Student: What catches my eye at this site is a methionine on a helix, with greasy neighbours close by and acidic residues further out. The target is an anti-sigma factor from Actinospica, one of a family of proteins that hold transcription sigma factors in check, and the binder is a nanobody.
Target: MAELTVLADKDYLPLARISAMQVAALLQLPLPQVADLRLAVDEACTTFLVAAPGRSVEPAAVSGGRLYLCYDRYPDHLLVTVRGAAPAMWPAQDELGWEMLQAVAASVGTEVADGIGTLTFIEPLEP
Starting nanobody: DVQLVESGGGLVQPGGSLRLSCAASESILSYYYNAWYRQGPGEQRELVAVILASGRIKYADSVKGRFTISRDNAKNMVYLLMSNLRPEDTAVYYCNRTTFAPWGQGTQVTVSS
Which residue is that methionine, and what touches it at the start?

Tutor: It is the target's Met100, counting sequentially along each chain as shown. The binder's Tyr33, Leu47 and Val50 pack against it. Nearby, Tyr37, Arg45 and Trp103 of the binder lie on the target's Leu96. Towards one edge, Ala53 and Ser54 hydrogen-bond to the target's Asp36; elsewhere, Thr99 hydrogen-bonds to its Glu43. Keep in mind that all of this, structures and outcomes alike, comes from a structure prediction model, and real binding may differ.

Student: The first round pairs Y31H in CDR1 with A53S in CDR2. How does it fare?

Tutor: The pair is predicted to bind more weakly, so the starting design stays the running best. Tyr31 had packed on the target's Leu31, while Ala53 sat on Pro32 and made a backbone hydrogen bond to Asp36. With both mutations the model no longer settles on a reliable placement, so neither new contact can be read. Histidine and serine are both more polar than what they replace, which may suit Leu31 and Pro32 less well, but the round can't say which mutation matters.

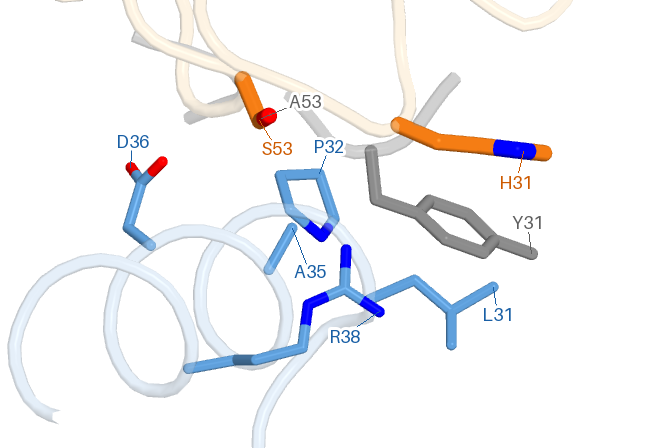
Y31H and A53S near the target's Leu31, Pro32 and Asp36, with old side chains in gray, new ones in orange and the target in blue. Here and below, any dashes link polar atoms that lie close in one sampled model; the text goes by what most predictions agree on, which may be fewer bonds.

Student: Next come three together: Y33V in CDR1, with V50Y and S54R in CDR2.

Tutor: Predicted binding is greatly reduced, and the starting design is kept. Tyr33 had covered the target's Leu39 and Met100, Val50 had also touched Met100, and Ser54 had bonded to Asp36. No trustworthy arrangement survives. Valine is much smaller than tyrosine and tyrosine much bulkier than valine, so the fit around Met100 was probably upset, though the three effects can't be separated.

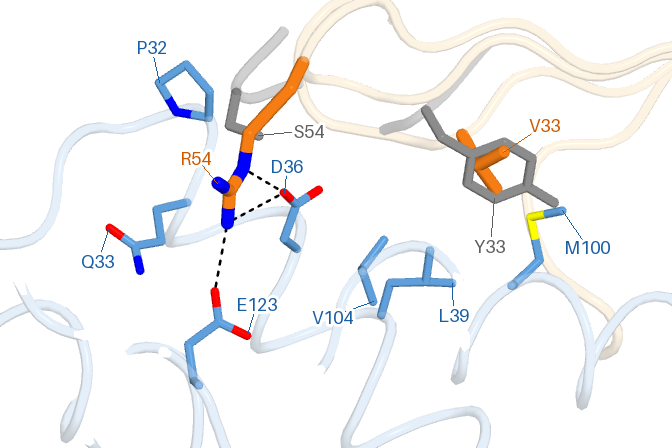
Y33V and S54R beside the target's Leu39, Met100 and Asp36.

Student: Then a single mutation in CDR3, T99R.

Tutor: This one is predicted to be helpful, and it becomes the running best. Thr99 had made one hydrogen bond to the target's Glu43. Arg99 forms a salt bridge with that same glutamate and also packs on Leu96 and Gly97. The likely reason is charge plus reach: a long, positive side chain answers an acidic one and covers its neighbours. Since nothing else changed, the mutation itself earns the credit.

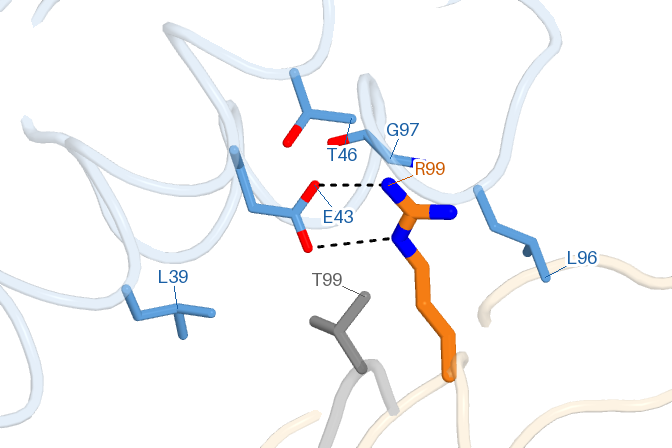
T99R next to the target's Glu43, Leu96 and Gly97.

Student: On top of that design, Y31H returns, now with R99A.

Tutor: The modelled interaction gets much weaker, and the T99R design remains the running best. By now Tyr31 only grazed the target's Leu31 and Ala35, whereas Arg99 held Glu43 and lay over Leu96 and Gly97. Alanine is too short and uncharged to replace any of that, which probably accounts for much of the loss. Y31H may contribute too; again the model finds no dependable pose.

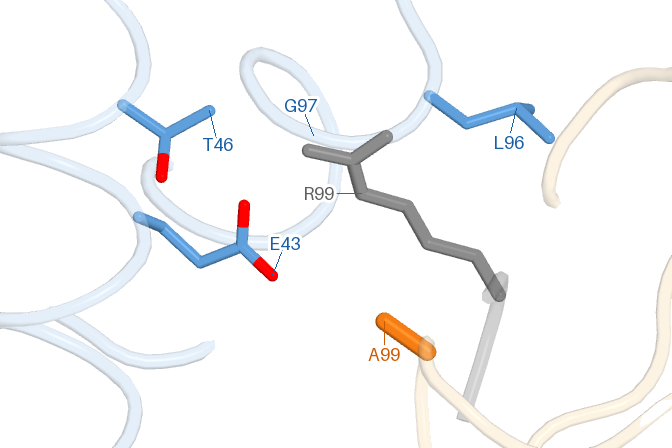
R99A near the target's Glu43, Leu96 and Gly97.

Student: What about Y31E in CDR1 with K58W in CDR2?

Tutor: Predicted binding is improved, and both mutations are carried forward. Glu31 makes only a slight contact with the target's Ala35, much as Tyr31 did. Trp58 packs on Ala103, as Lys58 had. The contact lists hardly differ, so they don't really explain the gain. A broad aromatic ring against an alanine is a plausible contributor, but the two mutations weren't tested apart.

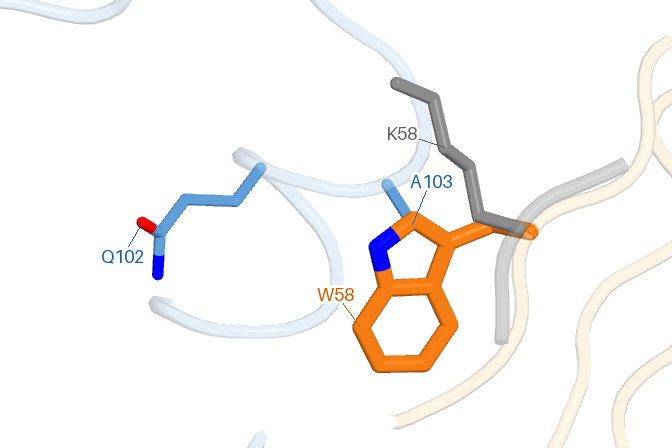
K58W beside the target's Gln102 and Ala103.

Student: Now Y33P in CDR1 and R99L in CDR3.

Tutor: The pair is predicted to be very harmful, and it is dropped. Tyr33 had covered the target's Leu39 and Met100; Arg99 had salt bridges to Glu43 and Asp94 as well as its packing on Leu96 and Gly97. Leucine can be greasy but can't pair with those acids, and proline lacks tyrosine's ring. Either loss could be costly, and the model offers no steady pose to tell them apart.

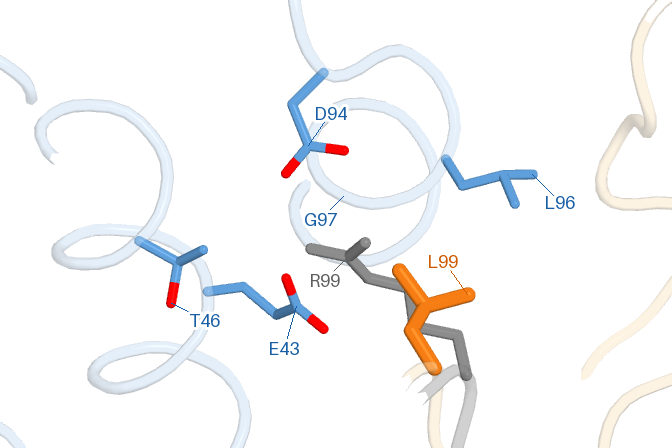
R99L laid onto the earlier design's pose, near the target's Glu43, Asp94 and Leu96.

Student: S54R appeared earlier in a group. What does it do alone?

Tutor: Predicted binding is essentially unchanged, so the running best isn't replaced. Ser54 had hydrogen-bonded to the target's Asp36. Arg54 packs on Asp36, bonds to it through its backbone, and forms salt bridges with both Asp36 and Glu123. But the binder's Arg56 gives up its own salt bridge to Asp36 and its hydrogen bond to the backbone of Val104. The simplest reading is a trade: one arginine takes over from another.

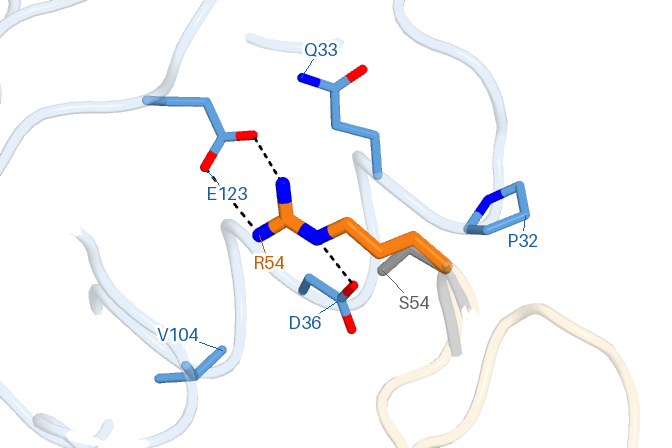
S54R beside the target's Asp36 and Glu123.

Student: The next round has N34D in CDR1 and A101G in CDR3.

Tutor: The modelled interaction gets stronger, and this design becomes the running best. Yet neither position has a steady contact with the target, before or after. The one recorded gain is elsewhere: Val50 now also packs on the target's Ala103. That doesn't account for the improvement with any certainty, and the credit can't be divided between the two.

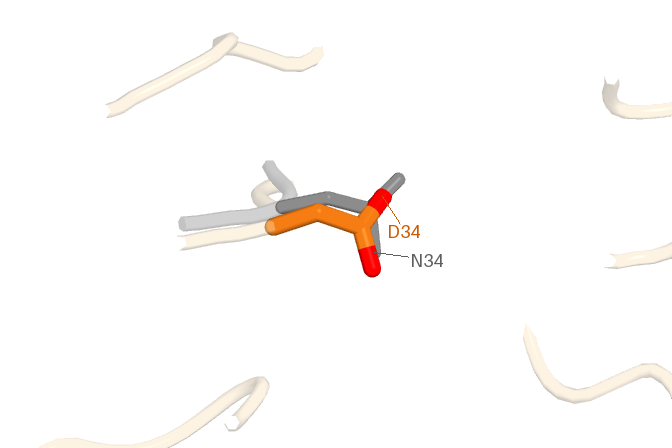
N34D, with no target residue close enough to be drawn.

Student: S54R comes back, this time with S30I in CDR1.

Tutor: Together they are predicted to bind far more weakly, so both are left out. Arg54 does reach the target's Asp36 and Glu123 again, and it packs on Pro32 as well. Ile30, where serine had touched nothing, just brushes Pro32. Meanwhile the whole pose shifts and Arg56 loses its bonds to Asp36 and Val104. S54R was neutral alone in a closely related design, so S30I is a suspect; the greasy side chain may crowd this edge, but that isn't proven.

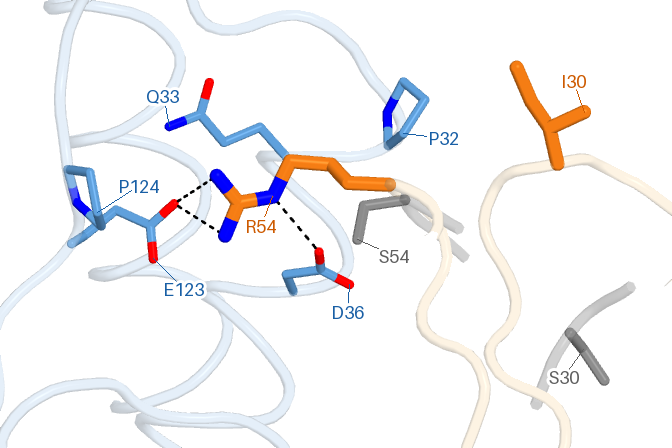
S54R and S30I near the target's Pro32, Asp36 and Glu123.

Student: And V50W in CDR2 with F100R in CDR3?

Tutor: Predicted binding falls sharply, and the running best stands. Val50 had fitted against the target's Met100 and Ala103, while Phe100 had no steady contact. The model can't place the new pair reliably. Tryptophan is far larger than valine, so crowding near Met100 is a fair guess, but F100R could share the blame.

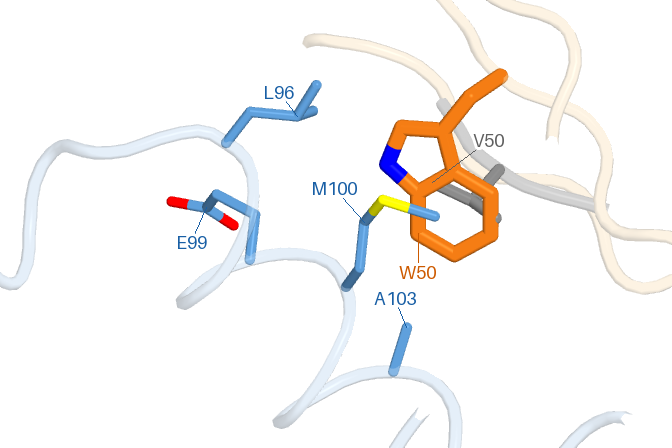
V50W beside the target's Met100 and Ala103.

Student: Next, S54I in CDR2 and R99H in CDR3.

Tutor: The combination is predicted to be harmful, and it isn't kept. Ile54 packs on the target's Pro32, Gln33 and Asp36 and keeps a backbone bond to Asp36. His99 still hydrogen-bonds to Glu43 and touches Leu96, Gly97 and even Met100. What disappears is charge pairing: Arg99's salt bridges to Glu43 and Asp94, and Arg56's to Asp36. More packing apparently doesn't make up for that here.

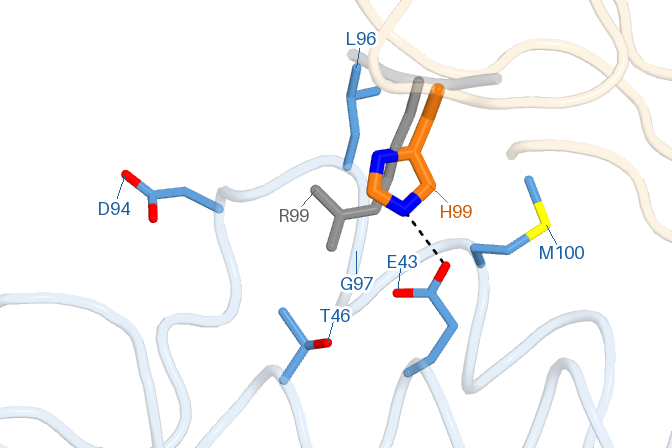
R99H near the target's Glu43, Asp94 and Met100.

Student: Then W58T in CDR2 and R99N in CDR3.

Tutor: This pair is predicted to weaken binding a great deal, and the running best is unchanged. Thr58 still touches the target's Ala103, though it offers less surface than tryptophan. Asn99 keeps a hydrogen bond to Glu43 and some packing on Leu96, but loses the salt bridges and the contact with Gly97. Val50 also lets go of Ala103. Lost charge and lost size both fit the result, in unknown shares.

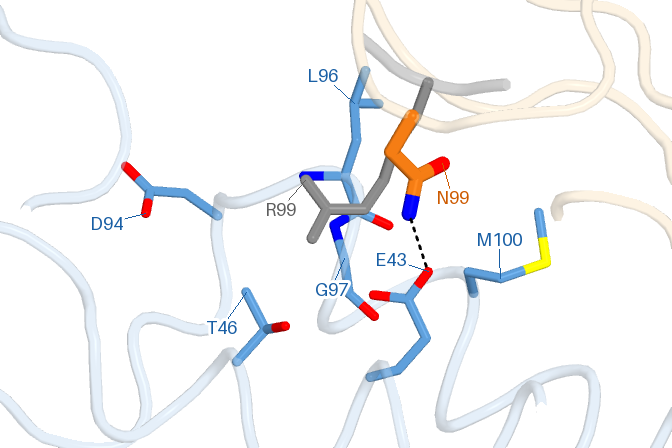
R99N beside the target's Glu43, Asp94 and Leu96.

Student: Now three at once: L29S and Y32D in CDR1, with S54R in CDR2.

Tutor: Predicted binding is improved, and all three join the running best. Positions 29 and 32 have no steady target contact before or after. Arg54 packs on the target's Pro32 and Asp36, keeps a backbone bond to Asp36, and forms salt bridges with Asp36 and Glu123. Arg56 again gives up Asp36, but this time it keeps its bond to the backbone of Val104 and adds one to that of Ala103. That better sharing may explain why S54R does well in this company, though the other two mutations may help in ways the contacts don't show.

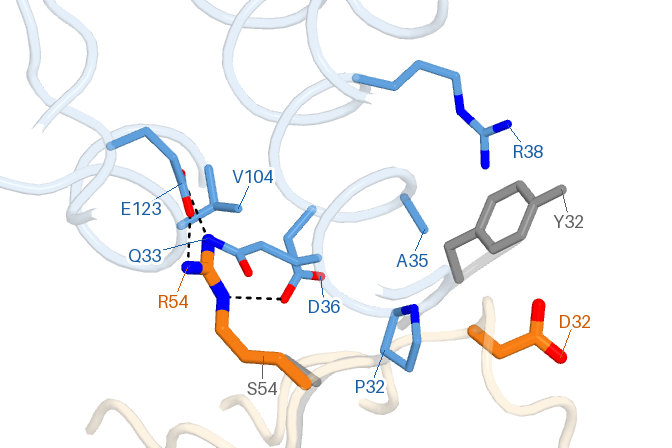
S54R and Y32D near the target's Pro32, Asp36 and Glu123.

Student: E31V and Y33M, both in CDR1, come next.

Tutor: They are predicted to bind more weakly, and they are discarded. Glu31 had packed on the target's Ala35; Val31 moves to Pro32. Met33 still covers Leu39 and Met100, just as Tyr33 did, so keeping those contacts isn't enough. Arg56 loses its bonds to the backbones of Ala103 and Val104, which could be part of the cost. Which mutation causes that is unclear.

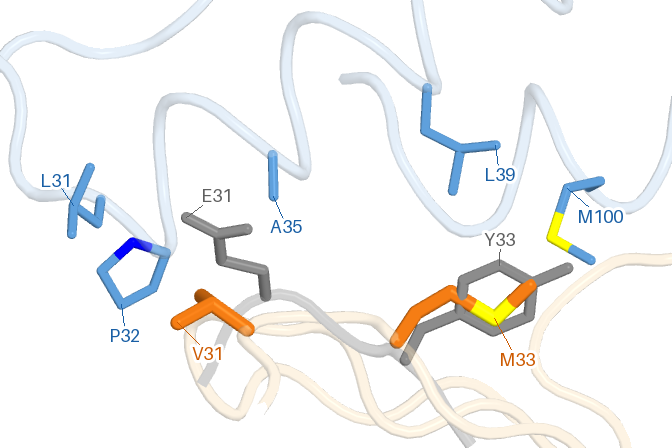
Y33M and E31V near the target's Leu39, Met100, Pro32 and Ala35.

Student: What happens with Y33S, L52D and R54Y together?

Tutor: The modelled interaction gets much weaker, and the complex adopts a different pose. Ser33 loses the target's Leu39 and Met100, and Asp52 loses the packing Leu52 had on Asp36 and Val104. Tyr54 finds new partners in Leu31, Pro32 and Ala35, but the salt bridges to Asp36 and Glu123 are gone. Small or charged replacements for greasy side chains look like a poor match, and an aspartate near Asp36 may add repulsion. The running best stays put.

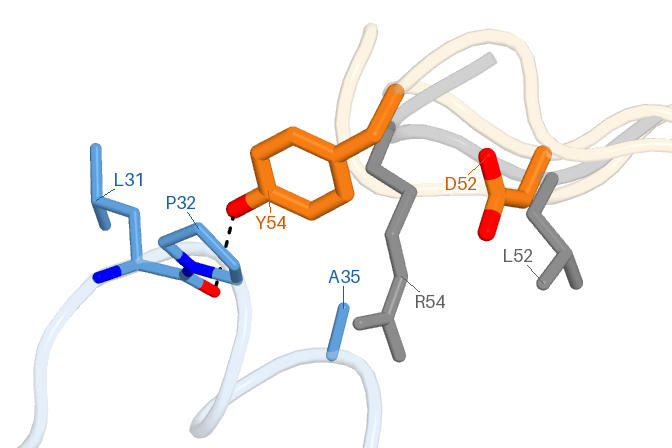
R54Y and L52D by the target's Leu31, Pro32 and Ala35, with the old binder laid onto the new pose.

Student: Two more CDR2 positions change in the next round: R56K and W58R.

Tutor: Predicted binding is reduced by a wide margin, so neither is kept. Lys56 makes no steady contact, where Arg56 had bonded to the backbones of the target's Ala103 and Val104. Arg58 only skims Leu96, Glu99 and Ala103. The pose shifts, and Val50, Leu52 and Ala53 each lose a contact, while Asp32 gains a salt bridge to the target's Arg38. Keeping a positive charge at 56 evidently doesn't preserve arginine's bonds, but the damage can't be assigned to one mutation.

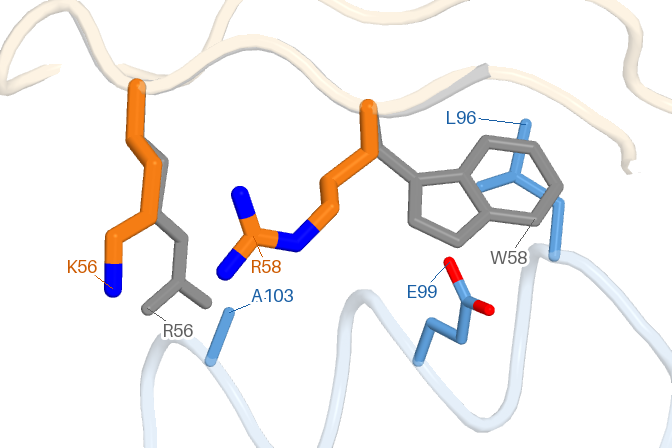
W58R and R56K near the target's Leu96, Glu99 and Ala103, with the old binder laid onto the new pose.

Student: And I28S in CDR1 with F100W in CDR3?

Tutor: The pair is predicted to bind more tightly and becomes the running best. Ser28, like Ile28, has no steady contact. Trp100 packs on the target's Thr46, which Phe100 wasn't touching steadily. The larger aromatic surface may help, even though Val50 loses Ala103 and Leu52 loses Asp36. I28S could also matter, unseen in the contacts.

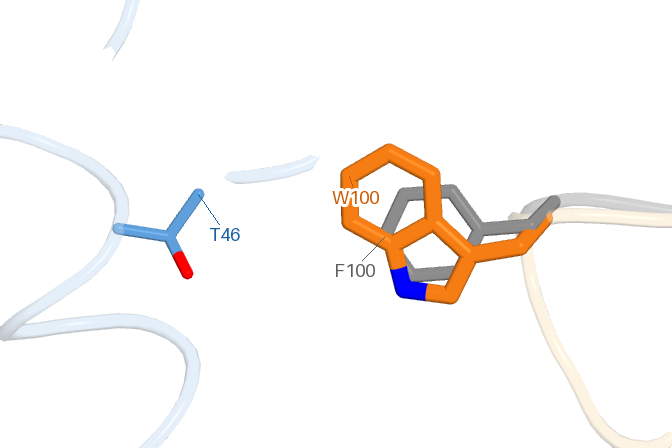
F100W beside the target's Thr46.

Student: Where does that leave the design overall?

Tutor: That version is the overall best, and it is predicted to bind far more tightly than the starting nanobody.
Final nanobody: DVQLVESGGGLVQPGGSLRLSCAASESSSSEDYDAWYRQGPGEQRELVAVILARGRIWYADSVKGRFTISRDNAKNMVYLLMSNLRPEDTAVYYCNRTRWGPWGQGTQVTVSS

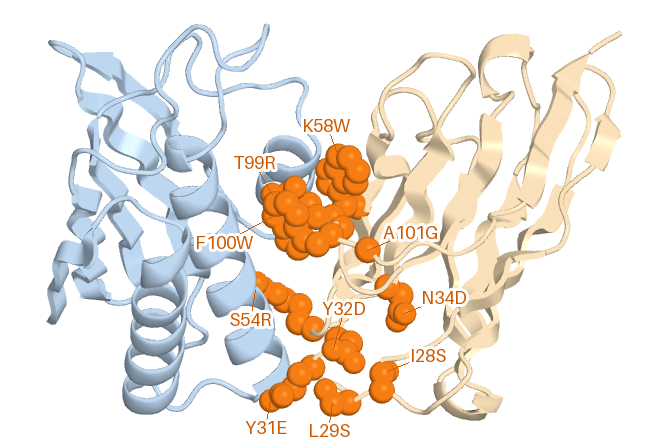
The whole final complex, target in pale blue and binder in pale orange, with the side chains that differ from the start as orange spheres.

Student: So what does this target want from a binder?

Tutor: The predictions favor a greasy centre ringed by well-placed positive charge. At the centre, Tyr33 covers the target's Leu39 and Met100. Valine, proline, methionine and serine all came with losses there, always alongside other mutations, so tyrosine is the safe choice. Leu47 also serves Met100, while Tyr37 and Arg45 cover Leu96; none of those three was varied. Val50 seems best left modest in size, since both rounds with a large aromatic there did badly, and Leu52 is better kept greasy than made acidic.

The clearest lesson is at 99: use arginine to meet Glu43. It helped on its own, and every round replacing it with alanine, leucine, histidine or asparagine lost ground, though each carried a second mutation. At 54, arginine can reach Asp36 and Glu123, but its value depends on its surroundings: neutral alone, part of one gain and part of two large losses. Watch that it doesn't cost Arg56 its bonds, and be wary of lysine at 56.

At the rim, the predictions favor tryptophan at 58 against Ala103 and at 100 against Thr46, and a small residue at 53 beside Pro32 and Asp36. Glutamate at 31 sits in the best design, but its own share is untested. The same goes for the changes at 28, 29, 32, 34 and 101, which came with gains the contacts don't explain.

Avoid trading Arg99's charge for mere packing, or crowding the area around Met100. One loose end remains: the binder's Glu46 lies close to the target's Glu99, like charge near like, and no round tested a replacement.